# Designing a nanobody against a metal-dependent phosphohydrolase

The target is a metal-dependent phosphohydrolase: MQHLDHAIQIALEAHEGQADKTDRPYFEHCQRVALLVSGDETRTVAYLHDVAEKGNGWTLDRLREEGFPPAIISAVDALTRRPDEADDDFVRRAASNPLALPVKQADLEDNLRQAEQAGKNTEKYQSGLDLLRDLRSGQ

The starting nanobody, numbered sequentially along its chain: EVQLVESGGGLVQAGGSLRLSCVASGISISNAVMAWYRQPPGNERDWVATIVPLGTLYADSVKGRFTVSRDNAKNTLYLQMNSLEPEDTATYYCWDLRRKIWGQGTLVTVSS

The predicted pose of the binder on its target:
Amino acid sequence: MQHLDHAIQIALEAHEGQADKTDRPYFEHCQRVALLVSGDETRTVAYLHDVAEKGNGWTLDRLREEGFPPAIISAVDALTRRPDEADDDFVRRAASNPLALPVKQADLEDNLRQAEQAGKNTEKYQSGLDLLRDLRSGQ
Amino acid sequence: EVQLVESGGGLVQAGGSLRLSCVASGISISNAVMAWYRQPPGNERDWVATIVPLGTLYADSVKGRFTVSRDNAKNTLYLQMNSLEPEDTATYYCWDLRRKIWGQGTLVTVSS
Repeated sequence: MQHLDHAIQIALEAHEGQADKTDRPYFEHCQRVALLVSGDETRTVAYLHDVAEKGNGWTLDRLREEGFPPAIISAVDALTRRPDEADDDFVRRAASNPLALPVKQADLEDNLRQAEQAGKNTEKYQSGLDLLRDLRSGQ
Repeated sequence: EVQLVESGGGLVQAGGSLRLSCVASGISISNAVMAWYRQPPGNERDWVATIVPLGTLYADSVKGRFTVSRDNAKNTLYLQMNSLEPEDTATYYCWDLRRKIWGQGTLVTVSS
């Protein structure tokens, strides 16, 4: 899909010079998240998931200007932390969006792996994954 | 100077197989983000697959039939196409996502 290739290009540009918790290029985190999910729309969201939060010069409005469908923009918005938002509230908000939910799970999984590898605190990521599991099993 | 050269296209019967090559020069493909696109006659280019350092993503229309691989020693990206259908008829291009460079393309024609 043309949108998926476009999202990959934006993620490469937006995260240029940024590193993940293991000092690897941040774009590789986006790749790992995208490989953990299925479908062109969901993978498009995976590549864009931190563009508005961390991308140099990128906003949700700029993503709209690039021509992404409203469903993709809404999912990226659901994956963009708001000021002073508690971790649990953010996870619940992301979980309420069908495209965002699998991306949020993959993002937490990859961040857990990164934190384990880097010897950093894992509690935030494990708690988020536990919350997603509870929400799926009949909240 | 970065160049991408596709080859291996041709005429093939439906149900058949074909392997395309994209030889890169001026860059190493081992860590490149590259894609295969195809342009059916009279239509826009359609995404086929993207290879990244950690894996490969496929369009739903080709998943299970097409496979992308790298040969780092030959600096070559491959597209293995199996179970070909007439709708796979297109000019196939490789694309370097970071440098925004297309190859010249190679024509695949699938006859019924």

Every structure and effect on binding described here is a computer prediction, not a laboratory measurement.

## The CDR2 and CDR3 loops

Trial 1 makes the substitution P53Q in the binder's CDR2. The starting design has no reliable placement on the target, so P53 has no contacts to assign. Predicted binding is weaker. The glutamine variant cannot be placed reliably either, leaving no structural explanation, and the starting design remains the running best.

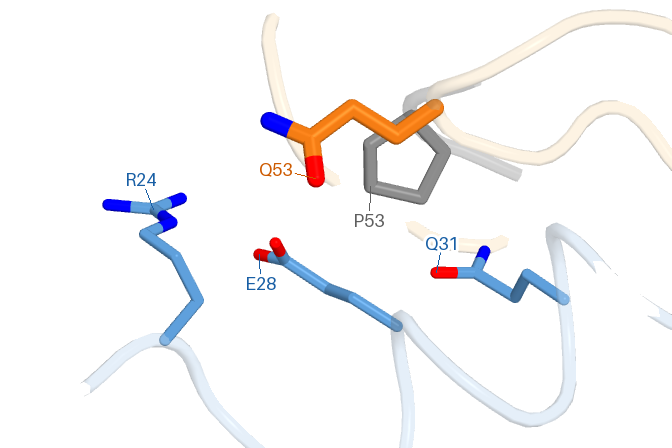
P53Q near target R24, E28 and Q31, with the old side chain in gray, the new one in orange and target residues in blue. Here and below, any dashes link polar atoms that lie close in one sampled model; some don't hold up in repeat predictions, and the text doesn't count them.

Trial 2 tests W95S in CDR3, where the tryptophan likewise has no known contacts. The modelled interface improves, and this becomes the running best. The nanobody now takes up a defined position, although S95 makes no consistent contact with the target. Perhaps the bulky tryptophan obstructs the approach or holds CDR3 in a less suitable shape.

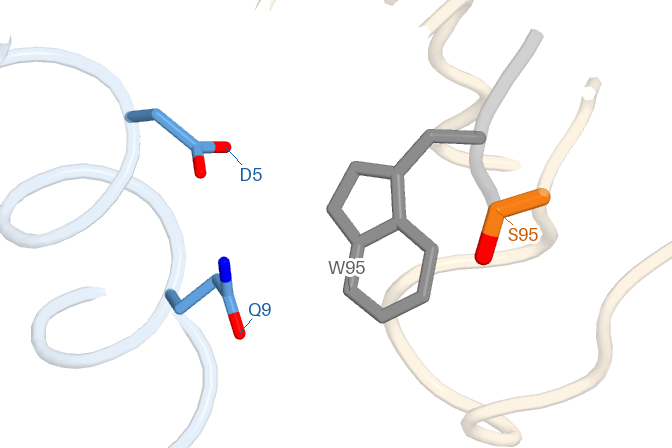
W95S with target D5 and Q9.

Trial 3 reverses a CDR3 charge with R98D, at an arginine that only grazes target L12. Predicted affinity decreases sharply, and the binder's placement becomes uncertain again. So light a contact hardly explains the loss, though an added negative charge may be unwelcome on a target rich in acidic residues.

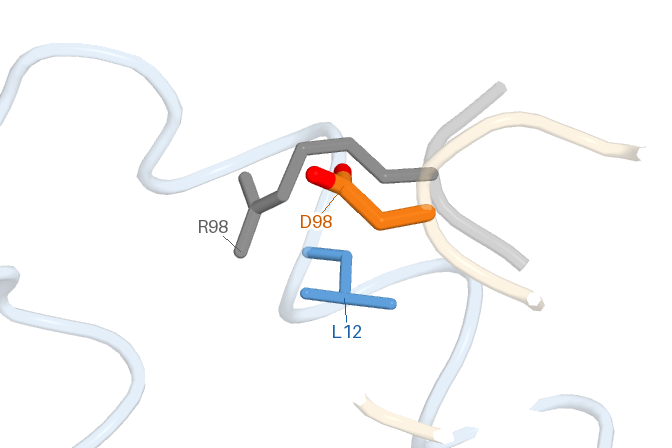
R98D beside target L12.

In trial 4, V52F enlarges a CDR2 residue that rests against target F27 and Q31. The substitution is predicted to diminish binding, and no dependable binding position emerges. An aromatic ring could in principle pair with F27, but there is probably too little room for one.

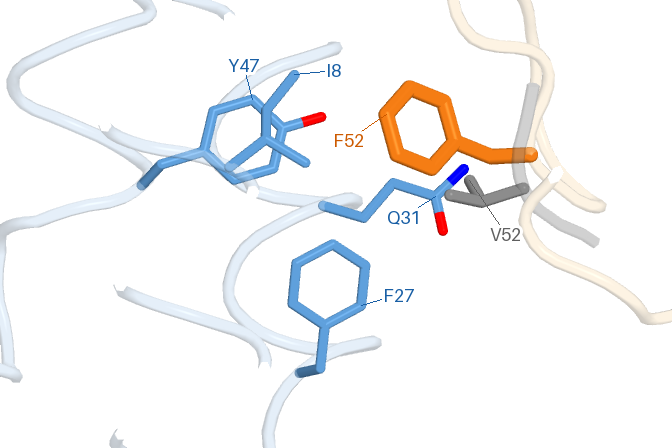
V52F among target I8, F27, Q31 and Y47.

## CDR2 against the target's helices

Trial 5 introduces L57E, replacing a CDR2 leucine that lies against target L35, R43 and Y47. Predicted binding is much stronger, and the variant becomes the running best. E57 forms a salt bridge with R43 and a hydrogen bond to Y47, while nestling against L4, I8 and Y47. Glutamate seems to suit this mixed surface because its carbon stem can meet nonpolar groups while its charged tip finds polar partners.

Other contacts shift too. Binder Y37 gains a hydrogen bond to target Q9, and binder K63 exchanges an unfavorable proximity to target R43 for a salt bridge with target D40. Binder V33 loses contact with target F27. The benefit may therefore come partly from a reseating of the whole nanobody.

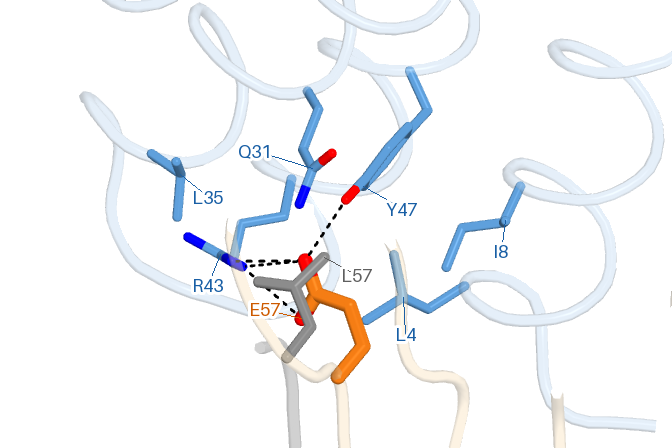
L57E with target L4, I8, Q31, L35, R43 and Y47.

Trial 6 places G55P in CDR2, where the glycine brushes target Q31. The modelled interface deteriorates badly, leaving no trustworthy arrangement of the two proteins. Glycine permits backbone angles that proline's ring forbids, and this turn may depend on them.

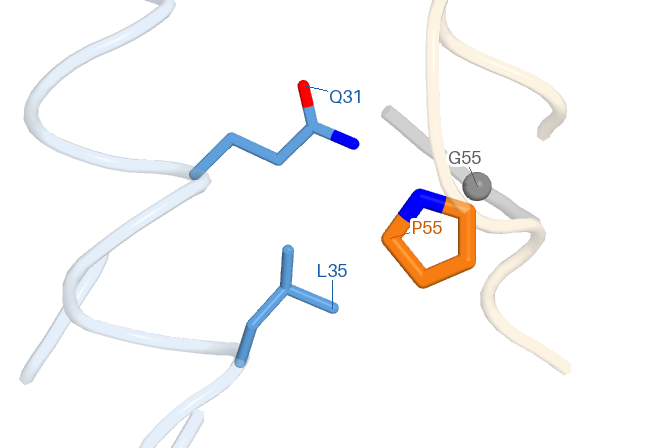
G55P near target Q31 and L35.

Trial 7 tries T50K at a CDR2 threonine that sits against target I8. Predicted binding is greatly reduced, and the binder loses its defined placement. A long, charged lysine is presumably hard to accommodate where a compact residue meets a hydrophobic one.

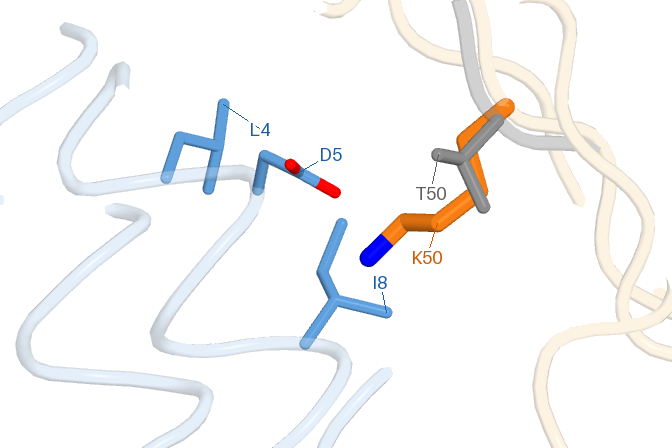
T50K laid onto the earlier design's pose, with target L4, D5 and I8.

Trial 8 returns to the glycine that skims target Q31, this time with G55D. Predicted affinity decreases steeply. D55 does contact target L35 and form a salt bridge with R43, but over in CDR3, binder L97 comes away from target L12. Taken with the proline result, this suggests that the loop needs glycine's flexibility or small size. A new salt bridge need not make a better interface.

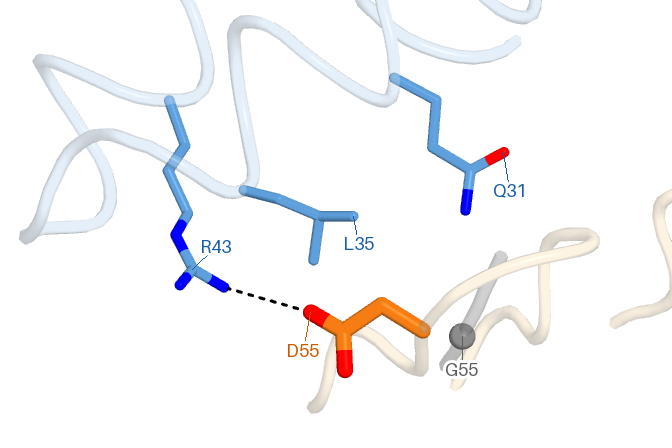
G55D with target Q31, L35 and R43.

Trial 9 makes L54S in CDR2. The leucine leans on target Q31, R32 and L35, and a backbone hydrogen bond also links it to Q31. Predicted binding is far weaker. Serine still hydrogen-bonds to Q31, but the broad side-chain contact disappears, as does the contact between binder L97 and target L12. A sizeable nonpolar side chain is probably needed to cover this stretch of helix. The running best still carries only W95S and L57E.

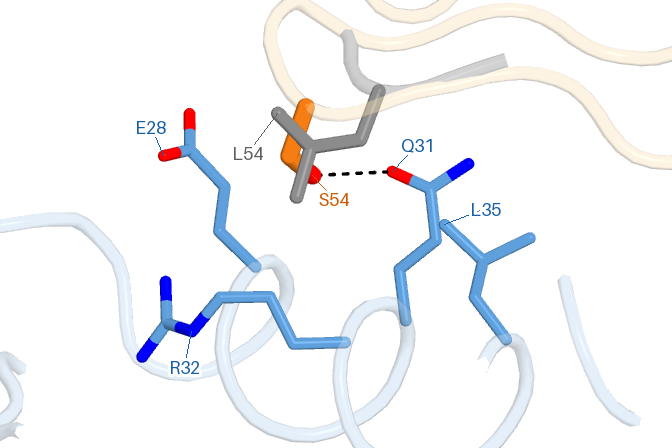
L54S with target E28, Q31, R32 and L35.

## Around target F27, Q31 and Y47

Trial 10 applies V52A, shortening the valine that meets target F27 and Q31. This is predicted to boost binding, and it joins the running best. A52 makes only glancing contact with those residues, but binder V33 regains its contact with F27. The smaller side chain may let its neighbors settle closer, which also fits the predicted loss with phenylalanine here.

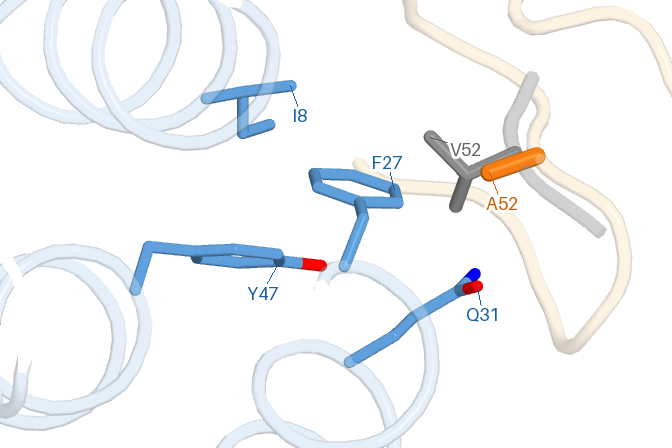
V52A among target I8, F27, Q31 and Y47.

Trial 11 tests E57P. The glutamate contacts target L4, I8 and Y47, with its salt bridge to R43 and hydrogen bond to Y47. The modelled interface deteriorates. Proline makes neither polar interaction and only grazes L4 and I8, while binder T50 loses touch with I8.

Binder A59 and D60 now reach target M1, and binder K100 forms a salt bridge with target E13, but these gains apparently do not compensate. Both leucine and proline lack the charged tip that seems to anchor position 57.

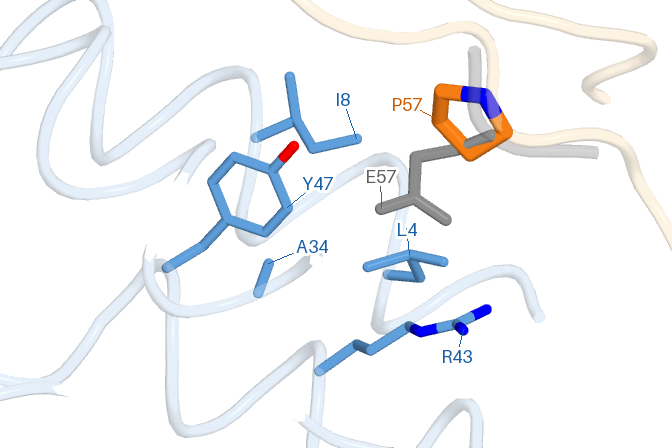
E57P with target L4, I8, A34, R43 and Y47.

Trial 12 brings in L54M. In the running best, the leucine lies across target E28, Q31 and R32 and retains the backbone hydrogen bond to Q31. Predicted binding is essentially unchanged. Methionine preserves all these interactions, and binder P53 picks up a contact with E28. Unlike serine, methionine offers nonpolar bulk similar to leucine's, which is likely what matters. With no clear gain, L54 stays.

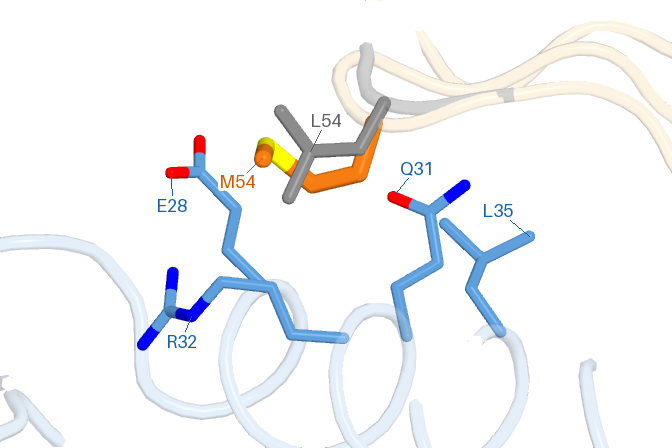
L54M with target E28, Q31, R32 and L35.

## CDR1 and the adjoining CDR2 surface

In trial 13, V33L lengthens a CDR1 residue in contact with target L12 and F27. Predicted affinity decreases markedly. Leucine reaches the same partners, but binder T50 separates from target I8. The extra length may prop the surfaces apart, so even a conservative hydrophobic substitution can be costly in a snug site.

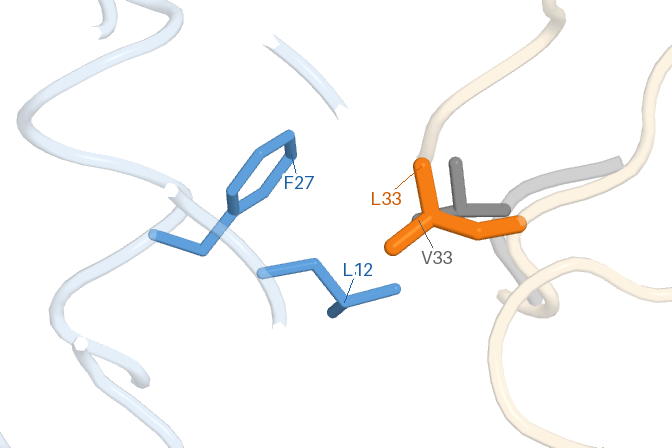
V33L beside target L12 and F27.

Trial 14 adds a hydroxyl with A52S, at the alanine that lightly meets target F27 and Q31. Predicted binding is reduced. S52 gains a hydrogen bond to Q31, but binder L54 loses both its backbone hydrogen bond to Q31 and its contact with target R32. Serine may compete for the glutamine and unsettle the loop. Alongside valine and phenylalanine, this points to a small, nonpolar residue at position 52.

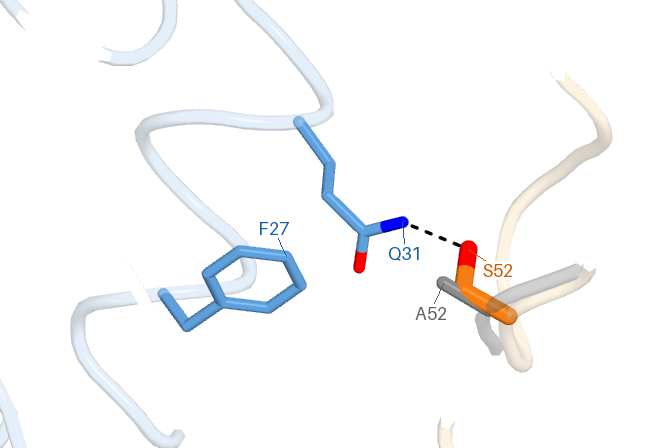
A52S beside target F27 and Q31.

Trial 15 makes S30R at a CDR1 serine with no persistent target contact. Predicted affinity stays about level. The arginine finds no lasting partner either, presumably because this position lies outside the interface, and the substitution is not kept.

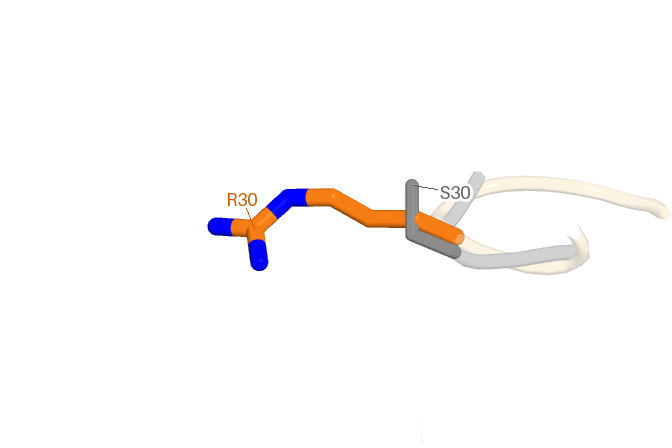
S30R, with no target residue close enough to be drawn.

## The assembled interface

The best design overall comes from trial 10 and combines V52A, L57E and W95S. Its predicted binding is far stronger than that of the starting design, and its interface is modelled with confidence.

Its sequence is: EVQLVESGGGLVQAGGSLRLSCVASGISISNAVMAWYRQPPGNERDWVATIAPLGTEYADSVKGRFTVSRDNAKNTLYLQMNSLEPEDTATYYCSDLRRKIWGQGTLVTVSS

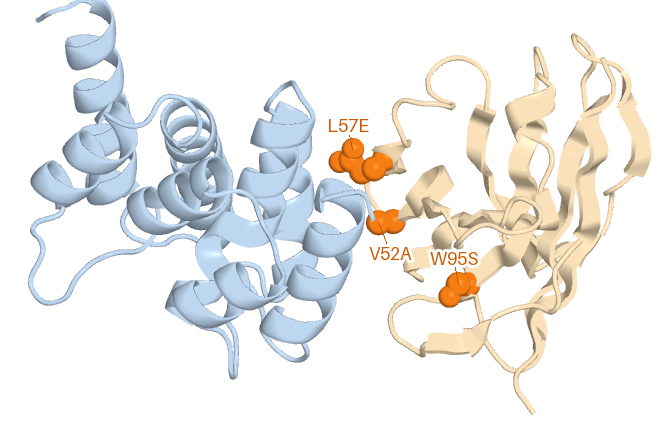
The final complex, with the target in pale blue, the binder in pale orange and side chains that differ from the start as orange spheres.

## What this target wants from a binder

The predictions favor a close fit against a mostly helical surface, with CDR2 doing much of the work. Binder position 57 is best served by glutamate, which pairs with target R43 and Y47 beside L4 and I8. Position 54 wants leucine or methionine across target E28, Q31 and R32. Glycine is preferred at 55, and the backbone at both 54 and 55 hydrogen-bonds to Q31.

Compact side chains are favored around the target's hydrophobic residues: binder V33 against L12 and F27, T50 against I8, and A52 near F27. In CDR3, L97 covers target L12, serine is preferred to tryptophan at 95, and arginine to aspartate at 98.

The framework contributes as well, although these positions are untested. Binder Y37 hydrogen-bonds to target D5 and Q9, binder W47 rests on L4 and D5, and binder K63 pairs with D40. Binder D60 also lies near D40, a possible source of repulsion.

The predictions argue against extra bulk at binder positions 33, 50 and 52, proline at 55 or 57, and a small polar residue at 54. They also discourage adding a salt bridge or hydrogen bond at the expense of neighboring contacts, as aspartate does at 55 and serine at 52.